Target, an IRF tryptophan pentad repeat domain-containing protein from Annelida: MLLRPWLELHLETGDVPGLEWVDRSRSMFRILWKHRSKGNWTSLHGAVFVEWAKNTGRYSDNMDSRPNYAHLKTRLRCAINKAPDIEEVESLTNMRAYEPFKVYKFLPKPG

Starting nanobody, numbered sequentially rather than by an antibody scheme: QVQLAESGGGLVQPGGSLRLSCSASGGTEDFAAMGWYRQAPGKQRELVASIFEYPRITTNYADSVKGRFTISRDNVEKRVYLEMNNLKPEDTAVYYCNAVSSRGKYWGQGTQVTVSS

Predicted complex (target, then binder):
């Protein structure tokens, strides 16, 4: 599934921890963005990156070791950065919060 | 067309309290977040507190105000409040209301808070 349809599906169903709408008009969303080295980090903080990796075939549930969350996070960041219809809302992003997060918005699709 | 108006600023002694209020008018926009920024003379504007209401209330505070300031929001009336307790001279600044929607970022004109004996 391509990135924007995948995001819209999971935002509508609310089934991925750390991925949720932040406005009633469903145009802006946030992603938890906590570094794994933080003392209060849990697997919920990595859920969105794991689920994206599963969608792209880059992750297997049969792994016996911890996921490389830094790598999985980088894959999602790169995918978002390449998306022409998704833009970061830097004024709402807060990487210094107790629970760091980034905010993005969907731009109108052409045509 | 969206307009933000602050009130509740003033002069207060150290250890005192103030409650700032901000109302939004002139539009039908749904704001993802509302909040308060402040700017002291010779310093950059900094975030004091922010609040998201959808899908649930989420608040964020600057470290310097945690435990002393409380942000709250009335989404029906499109208002945001800042309860400021145990005020210190370093809290002296112009306080600005802020609101963010998918269409843009909006600012109030500011209200002066002065903490001095």
């Amino acid at each position: 599934m391509l990135l924007r349809p995948w995001l819209e599906l999971h935002l509508e169903t609310g089934d991925v921890p750390g991925l949720e709408w932040v406005d009633r008009s469903r145009s802006m969303f946030r992603i938890l963005w906590k570094h794994r080295s933080k003392g209060n980090w849990t697997s919920l903080h990595g859920a969105v990156f794991v689920e994206w990796a599963k969608n792209t075939g880059r992750y297997s549930d049969n792994m016996d070791s911890r996921p490389n969350y830094a790598h999985l996070k980088t894959r999602l960041r790169c995918a978002i950065n390449k998306a022409p219809d998704i833009e970061e809302v830097e004024s709402l992003t807060n990487m210094r919060a107790y629970e760091p997060f980034k905010v993005y918005k969907f731009l109108p699709k052409p045509g | 067309q969206v307009q933000l108006a602050e009130s509740g600023g003033g002069l207060v002694q150290p250890g005192g309290s103030l409650r700032l209020s901000c109302s939004a008018s002139g539009g039908t926009e749904d704001f993802a977040a509302m909040g308060w920024y402040r700017q002291a003379p010779g310093k950059q504007r900094e975030l004091v507190a922010s609040i998201f209401e959808y899908p649930r209330i989420t608040t964020n505070y600057a470290d310097s105000v945690k435990g002393r300031f409380t942000i709250s929001r009335d989404n029906v009336e499109k208002r945001v409040y800042l309860e400021m307790n145990n005020l210190k001279p370093e809290d002296t600044a112009v306080y600005y209301c802020n609101a963010v929607s998918s269409r843009g970022k909006y600012w109030g004109q500011g209200t002066q808070v002065t903490v001095s004996s």

All structures here are predicted, and every outcome is computed from them rather than measured.

## Round 1: S102R

Binder S102, in CDR3, only grazes target S27, M28 and K105. Swapping it for arginine is computed to be unfavorable, so the starting design remains the parent sequence, the running best on which each round builds. The variant has no reliable pose, but a long side chain may simply not fit here.

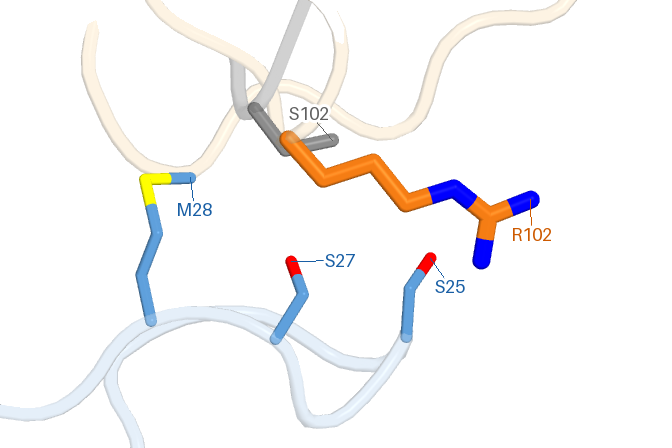
S102R near target S25, S27 and M28, with the old side chain in gray, the new one in orange and target residues in blue. The close-ups each come from a single predicted structure, whose polar contacts are dashed; some don't hold up in repeat predictions, and the text doesn't count them.

## Round 2: Y54F+P55D

In CDR2, binder Y54 lies along target W21, V22, D23 and R24, while binder P55 rests on target E20. The double swap underperforms in silico and is dropped. No dependable complex emerges. Losing proline's rigidity or placing an acid beside E20 could be responsible, though this round cannot separate the two swaps.

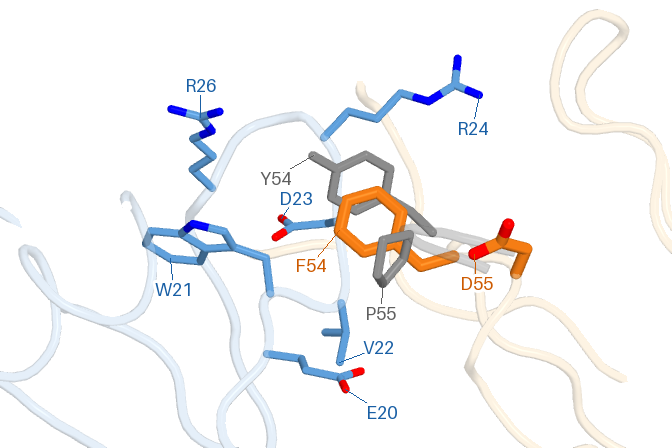
Y54F+P55D beside target E20 through R24.

## Round 3: S102D

Aspartate replaces binder S102, the serine that brushes target S27, M28 and K105. The result is a predicted loss, and serine stays. The binder's placement is again uncertain. Since both charges fare poorly, the position probably prefers a small, neutral side chain.

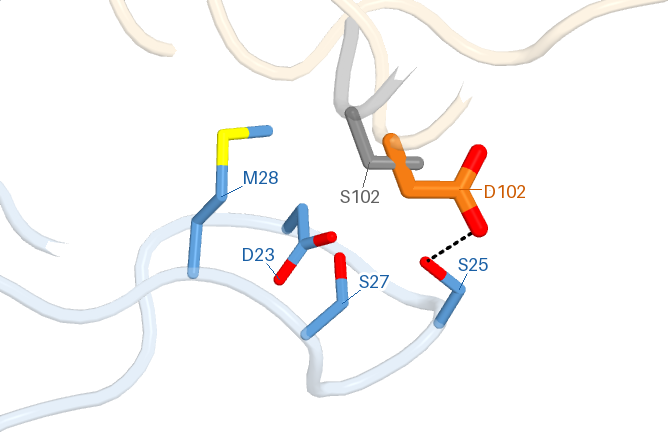
S102D with target D23, S25, S27 and M28.

## Round 4: D30G

Binder D30, in CDR1, hydrogen-bonds to the backbone of target R24 and S25 and leans against R24. Glycine underperforms in silico and is not kept. The variant yields no trustworthy pose. Glycine has no side chain to accept those hydrogen bonds, and it may also loosen the loop.

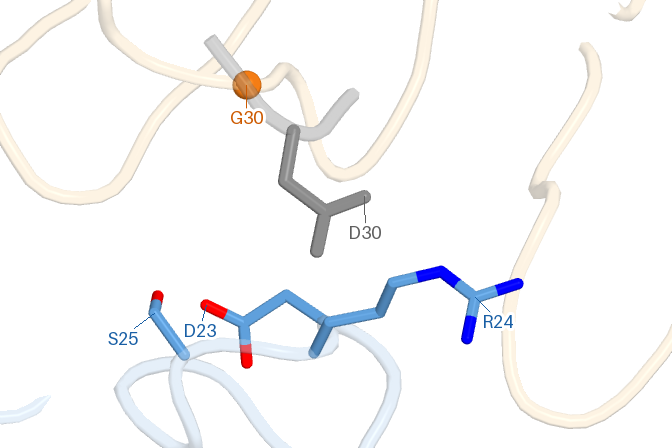
D30G facing target D23, R24 and S25.

## Round 5: A33N

Binder A33, also in CDR1, sits against target L92. Asparagine brings a large predicted gain, and A33N enters the parent sequence. N33 touches the same leucine and acquires no new partner, so the contacts alone do not explain the size of the effect. A somewhat larger side chain may fill the space better.

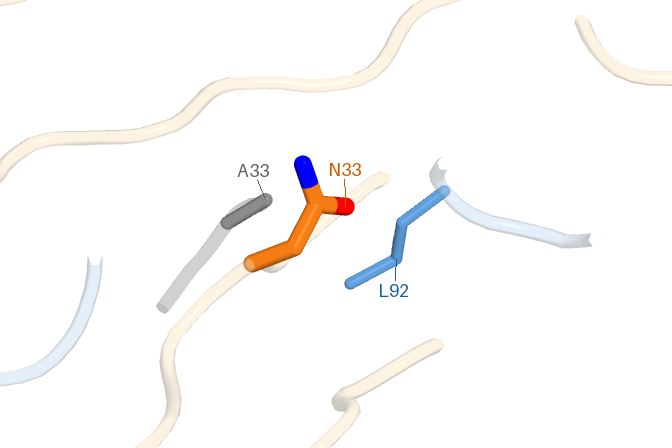
A33N next to target L92.

## Round 6: F52M+K105G

Binder F52, in CDR2, meets a hydrophobic patch formed by target V22, L92 and F101, and binder K105, in CDR3, just reaches target S91. Swapping both is computed to be unfavorable, leaving the parent sequence unchanged.

M52 retains only V22, G105 has no consistent partner, and binder T58 loses its hydrogen bond to target R30. Poorer coverage of the patch is a plausible cause, although neither swap is tested alone.

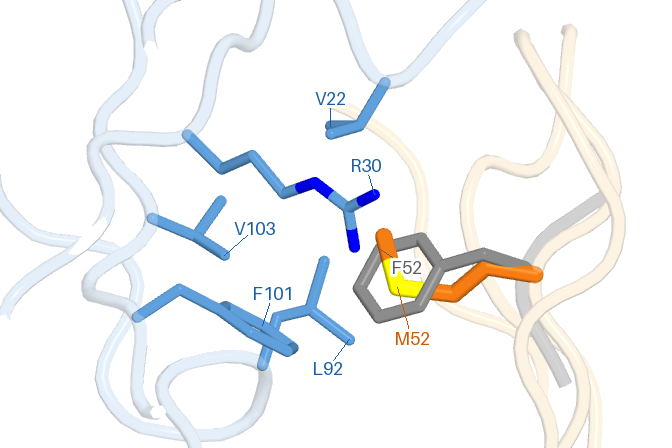
F52M among target V22, R30, L92, F101 and V103.

## Round 7: T58D

Binder T58, in CDR2, forms a hydrogen bond with target R30. The aspartate variant outperforms the parent sequence in silico and replaces it. D58 makes a salt bridge with the same arginine, so the benefit likely comes from adding charge complementarity to an existing polar contact.

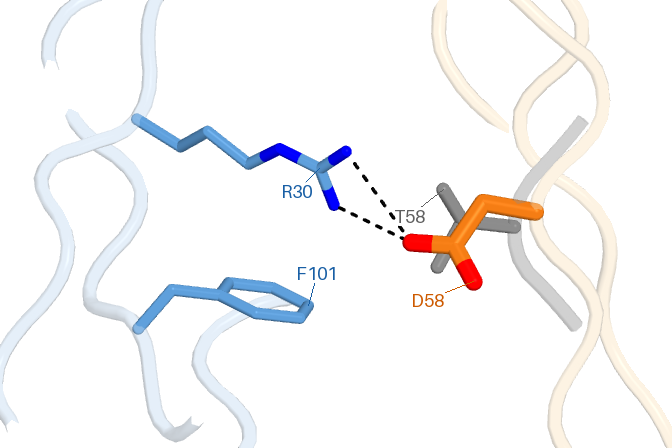
T58D with target R30 and F101.

## Round 8: Y54M

Methionine takes the place of binder Y54, whose ring spans target W21 through R24. This is a predicted loss, and tyrosine is retained.

M54 keeps V22, D23 and R24 and makes a backbone-to-backbone hydrogen bond with V22, but it misses W21. Binder F52 picks up target V103, and binder E53 gains contact with target D23 and a hydrogen bond to the R24 backbone. Meanwhile, binder D30 escapes the like charge of D23 but gives up its packing and backbone hydrogen bond with R24. The flexible chain seems to shift the interface in a way the new contacts do not repay.

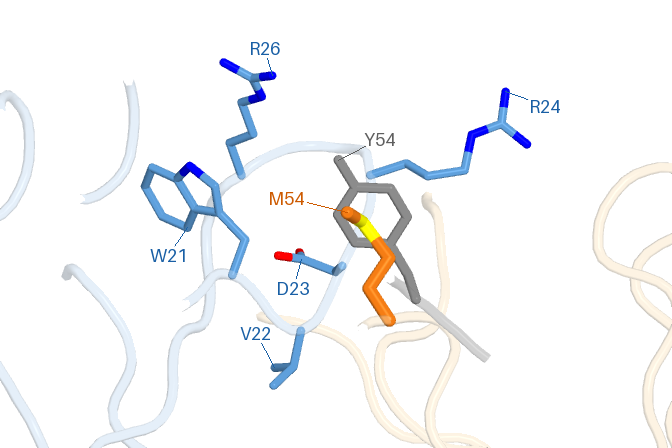
Y54M alongside target W21 through R24.

## Round 9: A32L

Binder A32, in CDR1, nestles against target V22 and M28. Leucine produces a large predicted loss and is discarded. The complex can no longer be modelled with confidence. Although both neighbors are hydrophobic, the space between them probably admits little more than a methyl group.

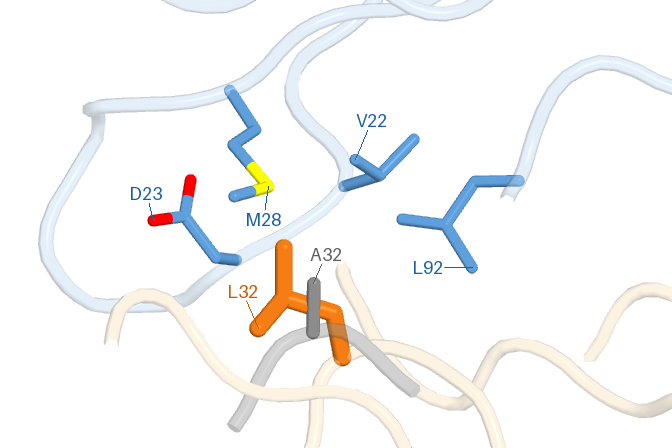
A32L near target V22, D23, M28 and L92.

## Round 10: P55N+V100Y

Binder P55 touches target E20, and binder V100, in CDR3, presses on target L92. The pair of swaps is computed to be strongly unfavorable, and neither is carried forward. There is no reliable pose to inspect. Tyrosine may crowd L92, asparagine may relax the CDR2 turn, or both may contribute.

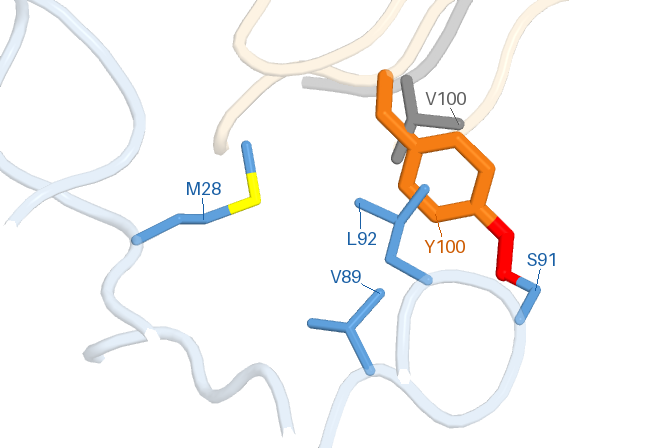
V100Y with target M28, V89, S91 and L92.

## Round 11: S101N

Binder S101, in CDR3, makes only glancing contact with target M28. Asparagine is computed to be roughly neutral, so the parent sequence stands. N101 touches M28 just as lightly, while binder D30 loses a hydrogen bond to target S25. The position appears to be peripheral.

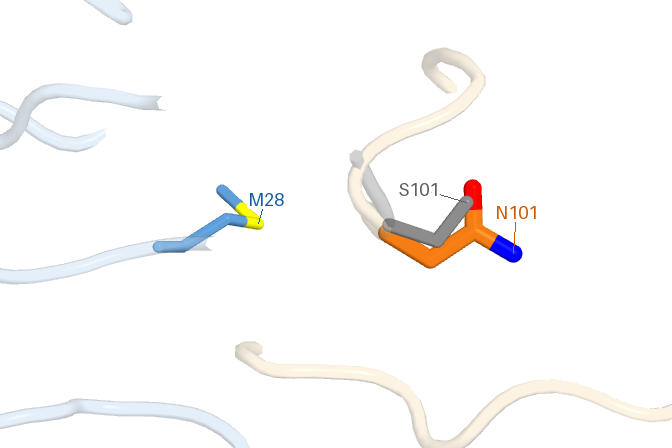
S101N beside target M28.

## Round 12: P55H+V100L

Histidine replaces binder P55 at target E20, and leucine replaces binder V100 at target L92. The variant underperforms by a wide margin in silico and is set aside. Its binding mode is unresolved. Every variant lacking P55 has lost ground, which suggests that proline shapes the loop. Each carries a second swap, however, and extra bulk at position 100 could equally explain this result.

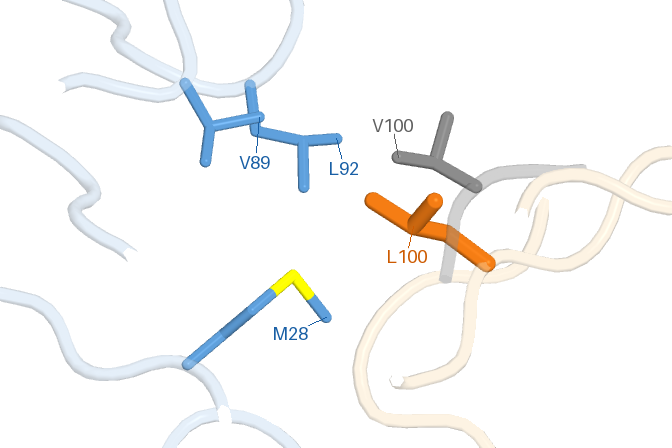
V100L near target M28, V89 and L92.

## Round 13: F52V

Binder F52, which bridges target V22, L92 and F101, becomes valine. A large predicted loss follows, and phenylalanine stays. No convincing pose is found. Valine is presumably too short to span the patch. Together with methionine's reduced contacts in round 6, this suggests a need for a broad ring as well as hydrophobicity.

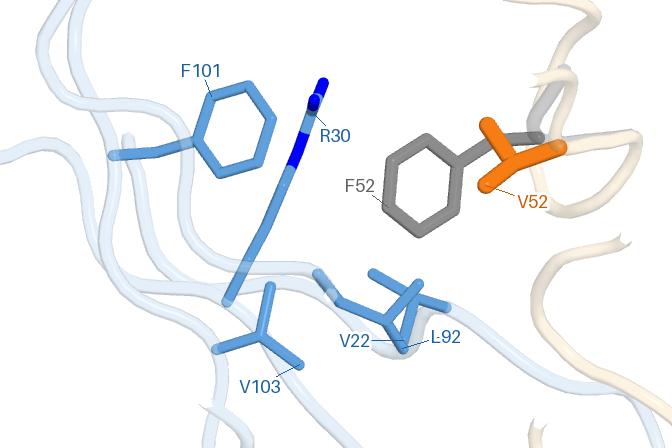
F52V amid target V22, R30, L92, F101 and V103.

## Round 14: Y54F+K105E

Binder Y54 covers target W21 through R24, and binder K105 skims target S91. Together the swaps give a predicted gain, and both join the parent sequence.

F54 preserves the tyrosine's contacts and E105 hydrogen-bonds to S91, although binder S102 loses a hydrogen bond to target S27. The new bond is a plausible source of the gain, but neither swap is isolated. The tyrosine hydroxyl does look dispensable, which makes P55D the likelier cause of the loss in round 2.

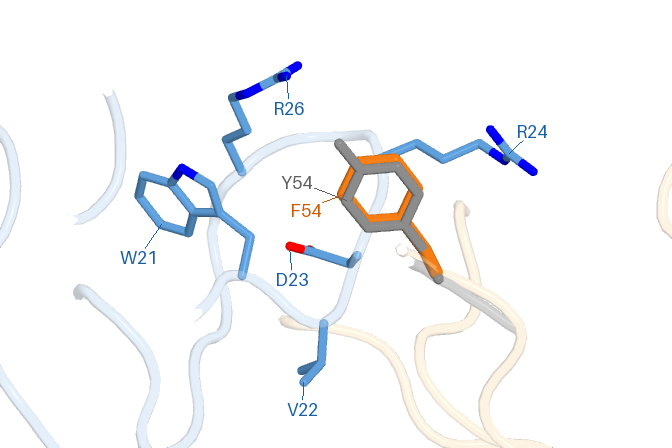
Y54F against target W21 through R24.

## Round 15: N33G

Binder N33, which rests on target L92, is trimmed to glycine. The swap is computed to be highly unfavorable, so asparagine remains.

G33 scarcely reaches L92. Binder framework residues engage instead, with Y37 contacting target S91 and hydrogen-bonding to its backbone, and L47 meeting target N94. Binder D30 loses packing and a hydrogen bond at target S25, and binder S102 no longer rests on target M28. The order of glycine, then alanine, then asparagine suggests that filling the space at L92 helps seat the binder.

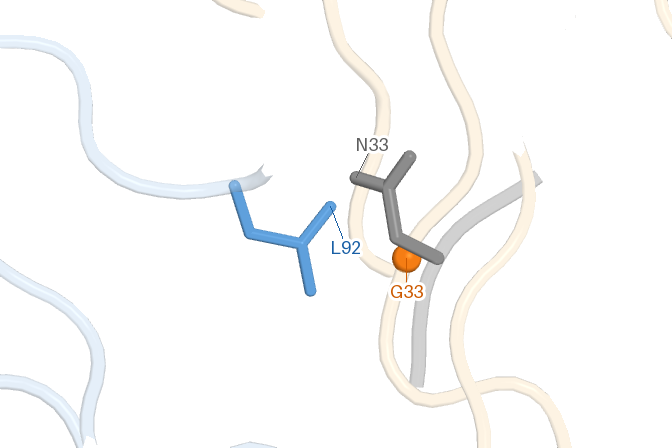
N33G opposite target L92.

## Round 16: E105D

Binder E105, hydrogen-bonded to target S91, is shortened to aspartate. The variant performs about equally in silico, and the parent sequence keeps glutamate. D105 makes the same hydrogen bond, so either acid apparently has enough reach.

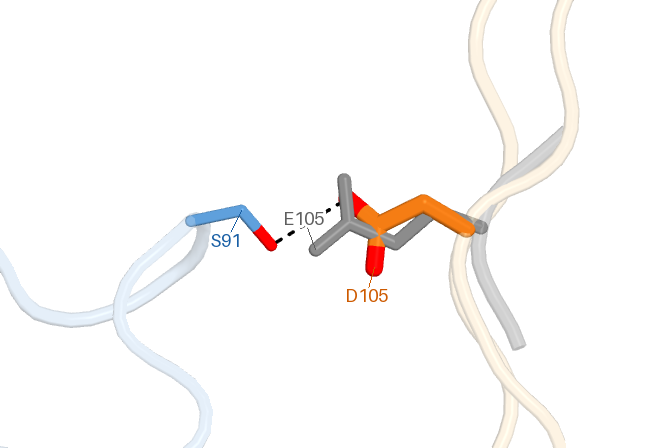
E105D with target S91.

## Final design and predicted preferences

The best design comes from round 14 and carries A33N+Y54F+T58D+K105E. It shows a large predicted gain over the start, with a confidently modelled interface.

Final sequence: QVQLAESGGGLVQPGGSLRLSCSASGGTEDFANMGWYRQAPGKQRELVASIFEFPRIDTNYADSVKGRFTISRDNVEKRVYLEMNNLKPEDTAVYYCNAVSSRGEYWGQGTQVTVSS

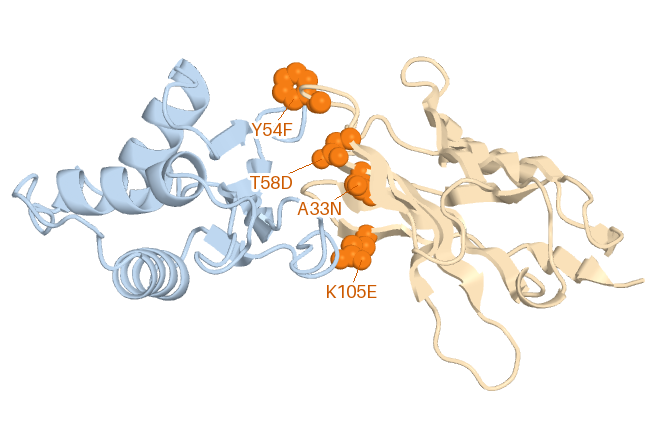
The final complex, with the target in pale blue, the binder in pale orange and side chains that differ from the start as orange spheres.

The predictions favor a binder that closely covers the target's hydrophobic V22, M28, L92 and F101. On the binder, this means phenylalanine at 52, a small alanine at 32, and asparagine rather than a smaller residue at 33. An aromatic ring at 54 extends the contact along target W21 through R24. Binder P55 and V100 are best retained, although both are tested only in double swaps.

Around this core, the predictions favor acidic binder residues with specific partners: D30 at the backbone of target R24 and S25, D58 at target R30, and probably either acid at 105 for target S91. Binder R56, never varied, adds a salt bridge to target E20. The changes to avoid, by these predictions, are glycine at binder 30 or 33, bulk at 32 and possibly 100, loss of the ring at 52 or 54, and a charged side chain at 102.